# A two-helix minibinder against GyrI

The target is the DNA gyrase inhibitor GyrI from an unclassified Sphingomonas, and the sequence used may be one domain of that protein. Its binding site combines helices, strands and loops, with nonpolar side chains lying among charged ones.

Target sequence: MQTTYTPDDVTIRDVAPTPVAIMEHRGDPVTIGATIQRFIAWRKATGLSPTVSPTFNVFHSDPRTTPPAQYRMDLCVGTDRPIEANGERIETGTIPGGRCAVLRVVGNTDNLELAALYLYRDWLPASGEEARDFPLYCQRVAFFPEVPEHEAVAELFLPLK

Starting binder, 63 residues: MRRRRFSRRERRRLWREFQRIFIRRVRRRYRDERDGRRSSSSRTSLFSLILILAQFAEFLLWR

Here is the predicted structure of the unmutated complex.
């Protein structure tokens, strides 16, 4: 069942700059499972579990228009800790602060693409706002299995000028 | 009530199974987009597939 979004579903929030550790995925999305597995292993070894550190995904590529070999996405965890050498290609960075249009996506994840399209195609043109040159990103707020999948929550952030 | 536990072996098996399903759906999604077929409302987007895979990876590999 598709979810329909309205302007009331979008909140403009002034977001603090967020220091992150980053594992970049470059290449065909069919291989992203290996990247996810390595990032989880690194987070376990480093003590950056989801219960103590927020989880973000930064979507550098639009999958509808990006060839698979050029697909790029960042796996991020909020932390200001120094990153020790460990054989993984973990970088430090910052998700920039500022105003974001925030849209809460609940339940069946079929809605995430619809939410992104709503923000870009419908909300942004009607709002009078302008997007910043930082990619759409999400925070994973409530996860299966701690909640059933139909209760899972992600927040989608569209950075604004 | 006791919660069901998965053994380490079961968790690895399930992780492999989810990755196979994920790969098949991603490949179907790319074929449909290349061919100009819009997915129906019941089809899962690539963003969503990745987040579902990540959720299952966290469940299966973190614990």
């Amino acid at each position: 069942m598709q979810t329909t979004y309205t302007p009331d579903d979008v909140t403009i929030r002034d977001v603090a700059p967020t220091p992150v550790a980053i594992m970049e995925h470059r290449g065909d999305p069919v291989t992203i499972g290996a990247t996810i597995q390595r990032f989880i292993a690194w987070r376990k070894a480093t003590g950056l579990s989801p219960t103590v550190s927020p989880t973000f995904n930064v979507f550098h590529s639009d999958p509808r228009t990006t060839p698979p070999a050029q697909y790029r996405m960042d796996l991020c965890v909020g932390t200001d800790r120094p990153i020790e050498a460990n054989g993984e290609r973990i970088e430090t960075g910052t998700i920039p602060g500022g105003r974001c249009a925030v849209l809460r996506v609940v339940g069946n994840t079929d809605n995430l693409e619809l939410a992104a399209l709503y923000l870009y195609r419908d909300w942004l043109p009607a709002s009078g706002e302008e997007a910043r040159d930082f990619p759409l990103y999400c925070q994973r707020v409530a996860f299966f299995p701690e909640v059933p999948e139909h209760e899972a929550v992600a927040e989608l952030f569209l950075p604004l000028k | 009530m006791r919660r069901r536990r998965f053994s380490r072996r079961e968790r690895r098996r399930l992780w492999r199974e989810f990755q196979r399903i994920f790969i098949r759906r991603v490949r179907r999604r790319y074929r449909d987009e290349r061919d100009g077929r819009r997915s129906s409302s019941s089809r899962t987007s690539l963003f969503s597939l990745i987040l579902i895979l990540a959720q299952f990876a966290e469940f299966l590999l973190w614990r």

The binder's first helix lies along target residues P29 to Q37. Its second runs from target P63 and L112 toward F144 and P145, and ends just before binder W62, which rests among target I40, R43, K44 and P50.

All structures and outcomes here are a computer model's predictions, and none comes from an experiment. Each mutant is built from, and compared with, the reference: the best design up to that point, initially the starting binder.

## 1. E58R

Binder E58, in the second helix, touches target I40 and forms a salt bridge with R140. It seems from the prediction that E58R, when placed in the reference, is inconsequential for binding.

The arginine lies against target P50 and F143 and pairs with E146, while binder L51 loses target C138. One set of contacts apparently substitutes for another, so the original charge is not essential. The reference is unchanged.

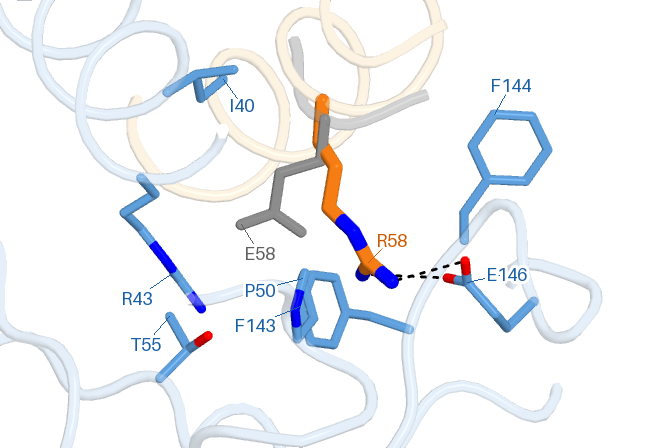
E58R is shown near target I40, P50, F143 and E146, with the old side chain gray, the new one orange and target residues blue. Each close-up shows one of several predicted models, with close polar atoms joined by dashes; the text goes by what most predictions agree on, which may be fewer bonds.

## 2. S45Q and S48Y

Binder S45, in the connecting loop, touches target E113. Binder S48, early in the second helix, sits against target T109 and hydrogen-bonds to its backbone. Due to S45Q and S48Y, the predicted interaction is severely undermined.

The model cannot place this mutant reliably. Larger side chains may not fit where the serines approach the target closely, though either substitution could be responsible. Both serines stay.

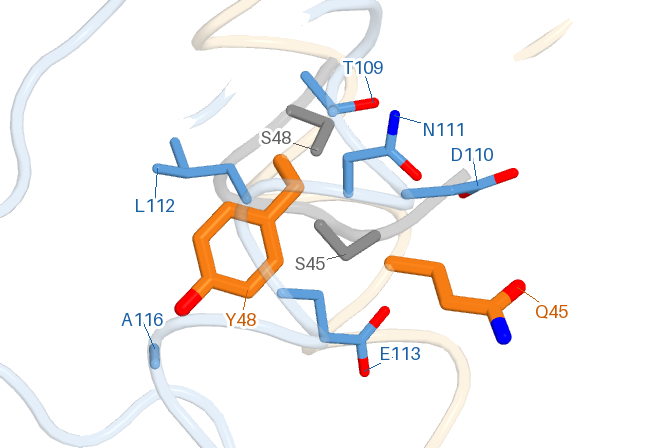
S45Q and S48Y are shown near target T109, D110 and E113.

## 3. E33W and I50F

Binder E33, in the first helix, only grazes target R64, whereas I50, in the second, nestles among target I32, Y71 and M73. Introducing E33W and I50F into the binder greatly lowers its predicted affinity for the target.

No dependable complex emerges, and the pair is dropped. Phenylalanine may crowd the space that isoleucine fills, but an effect of the tryptophan cannot be excluded.

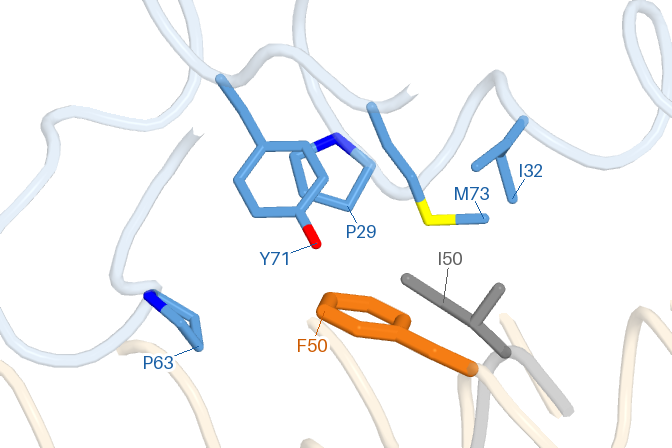
I50F, overlaid on the reference's pose, is shown among target I32, Y71 and M73.

## 4. F59H

Binder F59, late in the second helix, rests against the target loop residues F144 and P145. In the model, F59H likely leaves complex formation unaffected.

Histidine keeps the F144 contact but not P145. Binder E58 gains target F143, and binder W62 loses target L48. A smaller, more polar ring appears adequate here, but the reference keeps phenylalanine.

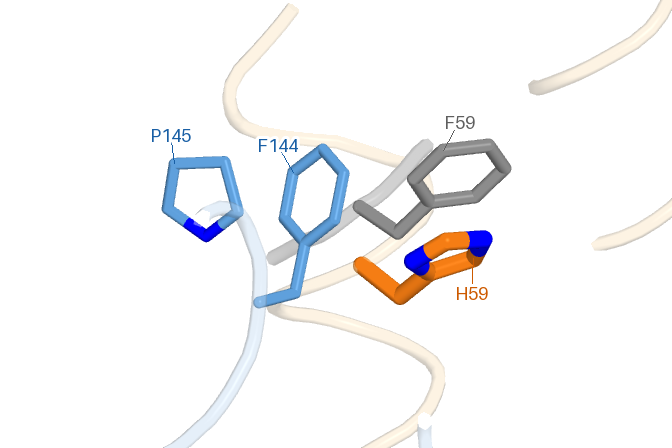
F59H is shown beside target F144 and P145.

## 5. I50T

Binder I50, which meets target I32, Y71 and M73, now changes alone. Upon I50T, the complex with the target is predicted to form far less readily.

Threonine still reaches I32 and M73 but misses Y71. Binder L51 gains target F59 and binder Q55 gains target R140, while the salt bridge from binder R29 to target E113 disappears. The likely cost is a shorter side chain that puts a hydroxyl into a nonpolar pocket. Isoleucine stays.

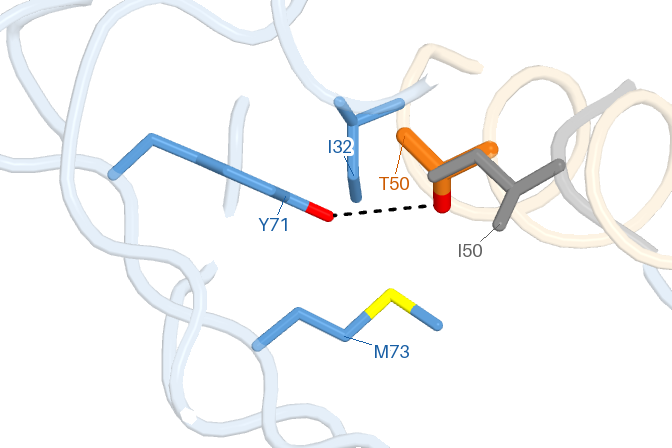
I50T is shown among target I32, Y71 and M73.

## 6. S42F and E58G

Binder S42, in the loop, has no lasting partner on the target; binder E58 contacts target I40 and R140. It seems that S42F and E58G, when placed in the reference, are strongly unfavorable to predicted binding.

The mutant's position on the target is uncertain. Glycine removes the side chain and tends to destabilize helices, a plausible cause, although the new loop phenylalanine may contribute. Neither is retained.

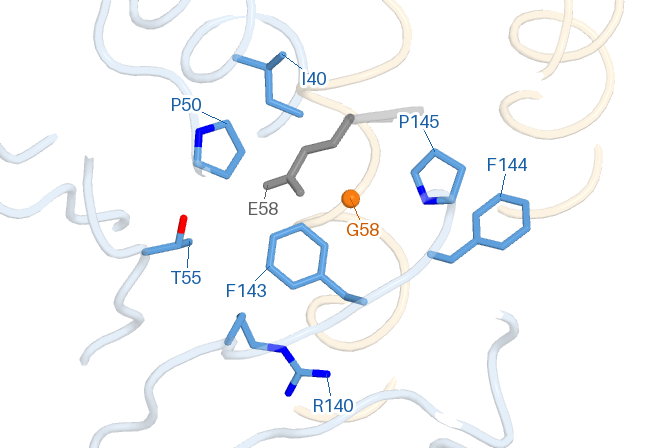
E58G is shown near target I40, P50, R140 and F143.

## 7. E58M

Binder E58, with its contact to target I40 and salt bridge to R140, is replaced by methionine. Due to E58M, the predicted interaction is reinforced.

Methionine keeps I40 and adds target P50 and F143. Binder S45 now hydrogen-bonds to target E113, binder F47 also touches E113, and binder L51 reaches target F59, while binder R29 loses its salt bridge.

The surroundings of position 58 are largely nonpolar, and a flexible, uncharged chain probably suits them better than either charge. Arginine also reaches P50 and F143, but gives up I40. This mutant becomes the reference.

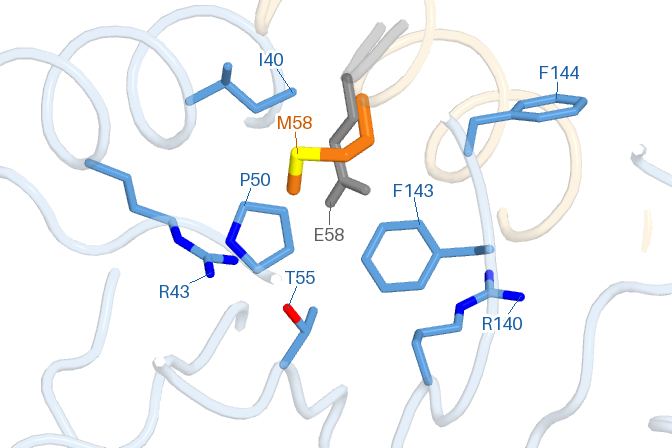
E58M is shown among target I40, P50, R140 and F143.

## 8. L46W

Binder L46 begins the second helix and, in the new reference, touches target P63. Introducing L46W into the binder sharply lowers its expected affinity for the target.

Tryptophan still meets P63, and binder R63 gains a backbone hydrogen bond with target K44. However, binder F22 loses target P29, binder S45 loses its hydrogen bond to target E113, and binder L51 loses target F59. The bulky ring probably displaces its neighbors, and leucine is kept.

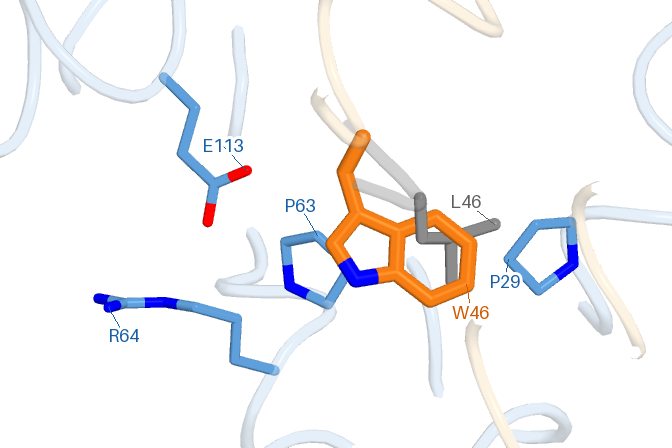
L46W is shown near target P29, P63, R64 and E113.

## 9. F47L and A57V

In the second helix, binder F47 sits among target F59, P63, L112 and E113, while binder A57 just brushes target I36 and I40. Together, F47L and A57V likely disfavor complex formation strongly, according to the model.

No trustworthy arrangement is found. Leucine may underfill the aromatic ring's pocket, or branched valine may crowd the helix face; this pair cannot distinguish the two. The reference stands.

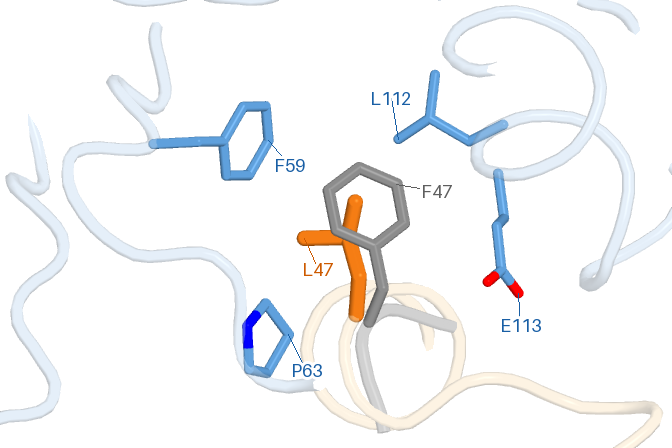
F47L is shown among target F59, P63, L112 and E113.

## 10. F56W and F59Y

Binder F56 touches target F144, and binder F59, a helical turn later, touches P145. Upon F56W and F59Y, the modelled complex forms about as readily as before.

Tryptophan keeps F144, and tyrosine meets both F144 and P145. This target loop seems to accept larger rings without rewarding them. Neither substitution is carried forward.

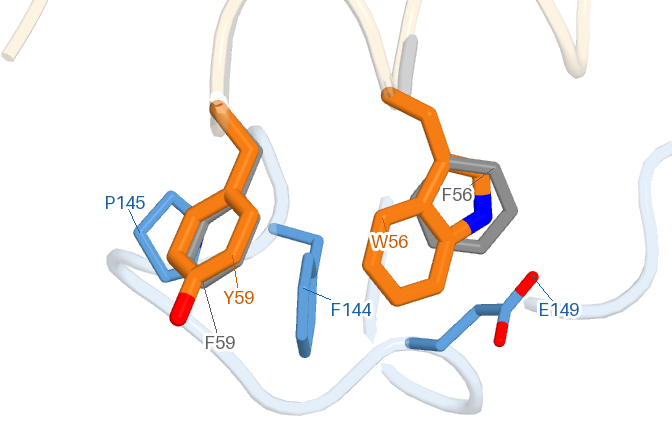
F56W and F59Y are shown beside target F144, P145 and E149.

## 11. R27Q

Binder R27, in the first helix, makes only glancing contact with target V30. It seems that R27Q, when placed in the reference, is inconsequential for predicted binding.

Glutamine is equally peripheral. Binder Q55 gains target F143 and binder F59 gains target E146, while binder Y30 loses target P29. The positive charge apparently contributes little, and the reference is unchanged.

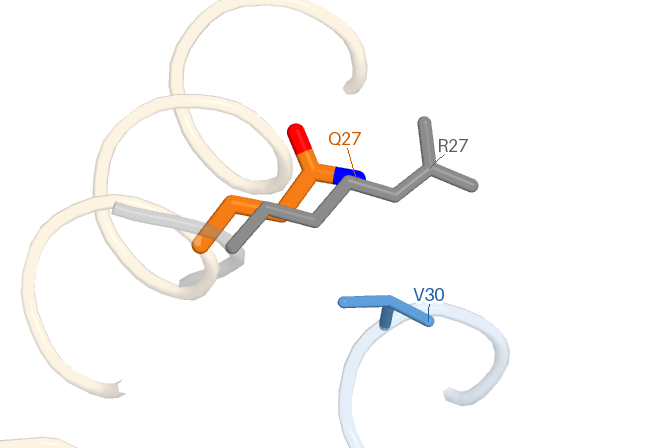
R27Q is shown beside target V30.

## 12. I50N and F56I

Binder I50 occupies the pocket of target I32, Y71 and M73, and binder F56 leans on target F144. Due to I50N and F56I, the computed interaction is badly undermined.

The model gives no reliable placement, and both are discarded. A polar amide in this pocket would echo the threonine result, though losing the ring at 56 may also matter.

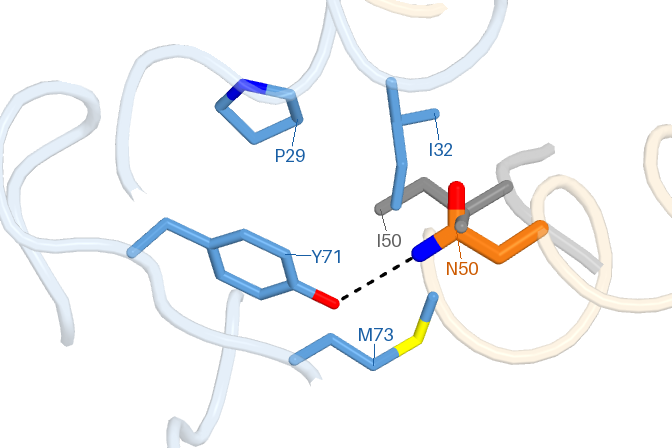
I50N is shown among target P29, I32, Y71 and M73.

## 13. R27K

Binder R27, at the edge of target V30, is exchanged for another basic residue. Introducing R27K into the binder keeps its predicted affinity for the target about level.

Lysine makes fuller contact with V30, and binder Y30 trades target P29 for a hydrogen bond to D28. As with glutamine, the position seems tolerant of long polar side chains. Arginine remains.

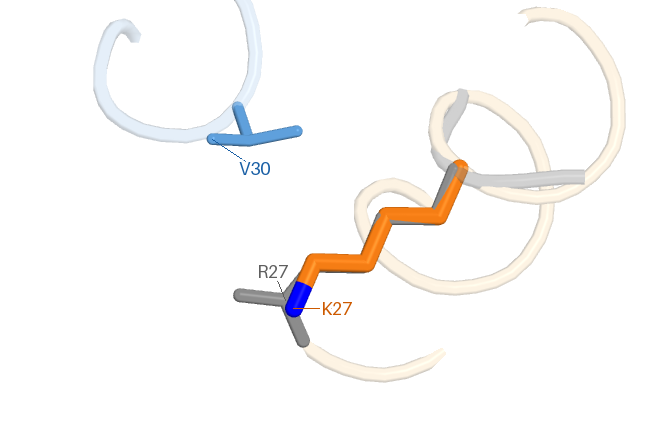
R27K is shown beside target V30.

## 14. F47Y and A57E

Binder F47 is surrounded by target F59, P63, L112 and E113, and binder A57 lies just within reach of target I36 and I40. By the prediction, F47Y with A57E likely disfavors complex formation to a large degree.

The binder has no well-defined position. Each substitution brings a polar group toward nonpolar surface, so either could be costly. Since both mutants at 47 also change 57, the positions remain entangled. The pair is set aside.

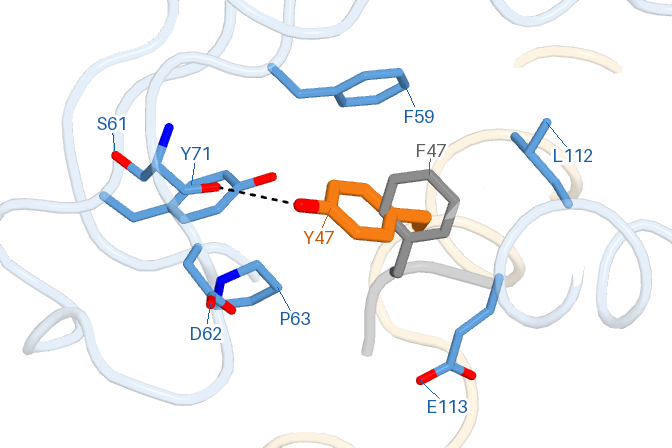
F47Y is shown among target F59, P63, Y71, L112 and E113.

## 15. Y30Q and A54I

Binder Y30, in the first helix, lies against target P29 and P68. Binder A54, midway along the second, scarcely reaches target I36 and R140. Upon Y30Q and A54I, the complex is predicted to form more readily.

Glutamine exchanges the proline contacts for a hydrogen bond to target D28, and isoleucine settles against target I36 and M73. Binder I50 loses target I32, and binder L51 no longer lies against target R140. Filling the space beside alanine and adding a polar contact are both plausible gains, and neither is tested alone. This mutant becomes the reference.

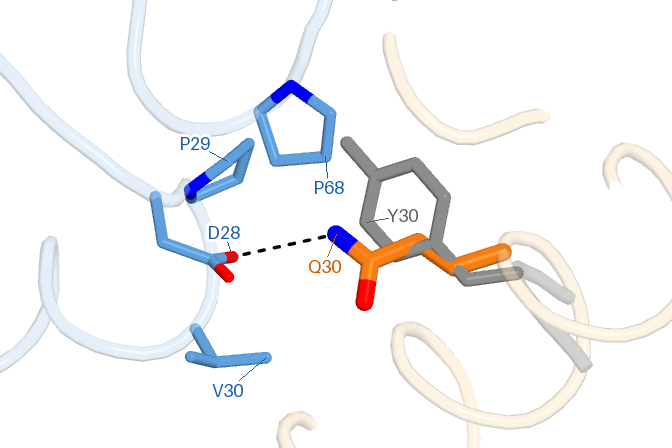
Y30Q is shown near target D28, P29, V30 and P68.

## 16. F22H and F59A

Binder F22, in the first helix, covers target P29, V30 and I32, while binder F59 touches target F144 and P145. It seems that F22H and F59A, when placed in the reference, are highly unfavorable to modelled binding.

Histidine holds no persistent contact, whereas alanine still meets F144 and P145. Binder V26, Q30 and L53 lose target V30, D28 and I36, respectively, although binder L49 gains target V30 and binder I50 regains target I32. The pattern suggests a loosened first helix, but removing the ring at 59 could share the cost. Both phenylalanines stay.

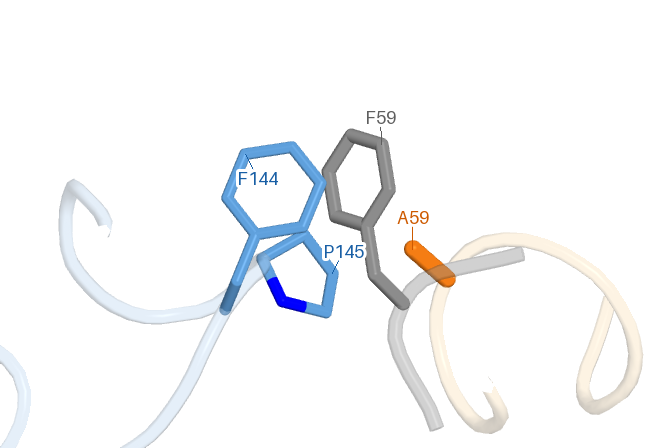
F59A is shown beside target F144 and P145.

## 17. I52K and I54V

In the second helix, binder I52 skims target T109, and binder I54 contacts target I36 and M73. Due to I52K and I54V, the predicted interaction shifts so little that it is essentially undisturbed.

Lysine lies against T109 and hydrogen-bonds to it, while valine keeps I36 but loses M73. A gain may offset a loss, or both changes may be minor. The reference is retained.

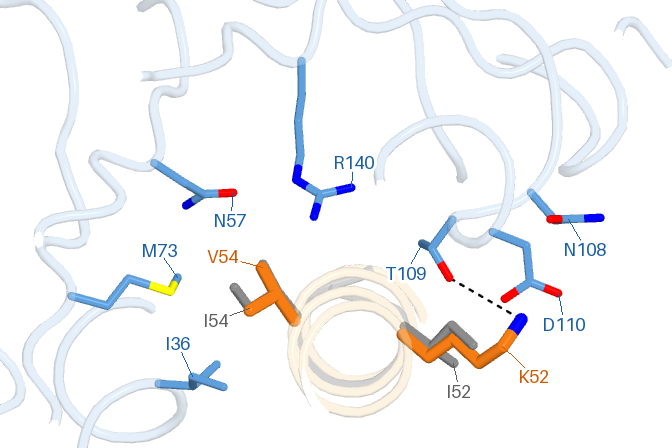
I52K and I54V are shown near target I36, M73, T109 and D110.

## The resulting design

The best design overall is mutant 15, carrying E58M, Y30Q and A54I. Its predicted binding is far better than that of the starting binder, and its interface is modelled with confidence.

Final sequence: MRRRRFSRRERRRLWREFQRIFIRRVRRRQRDERDGRRSSSSRTSLFSLILILIQFAMFLLWR

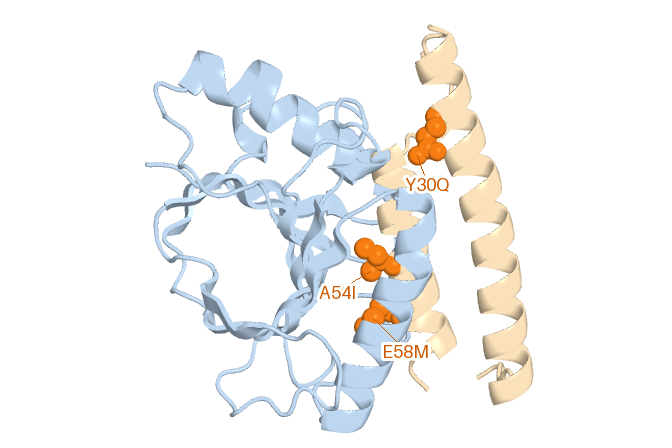
The final complex is shown with the target pale blue, the binder pale orange and the side chains that differ from the start as orange spheres.

## What the target wants from a binder

The predictions favor a closely fitted, nonpolar face on the binder's second helix. The clearest preferences, each from a single substitution, are methionine over a charged residue at 58, against target I40, P50 and F143; isoleucine over threonine at 50, against target Y71 and M73; and leucine over tryptophan at 46, beside target P63.

Paired substitutions support, less directly, a branched aliphatic residue at binder position 54 against target I36, and glutamine at 30 beside target D28. They also argue for keeping binder F22, F47, A57, S45 and S48. Binder W15, L51, L61 and W62 hold contacts throughout the starting and final models, but their preferences are untested.

Binder position 27 tolerates other long polar residues, and 59 accepts other rings. The things to avoid, by these predictions, are extra bulk at the start of the second helix, polar groups in the nonpolar pockets and, probably, glycine within that helix.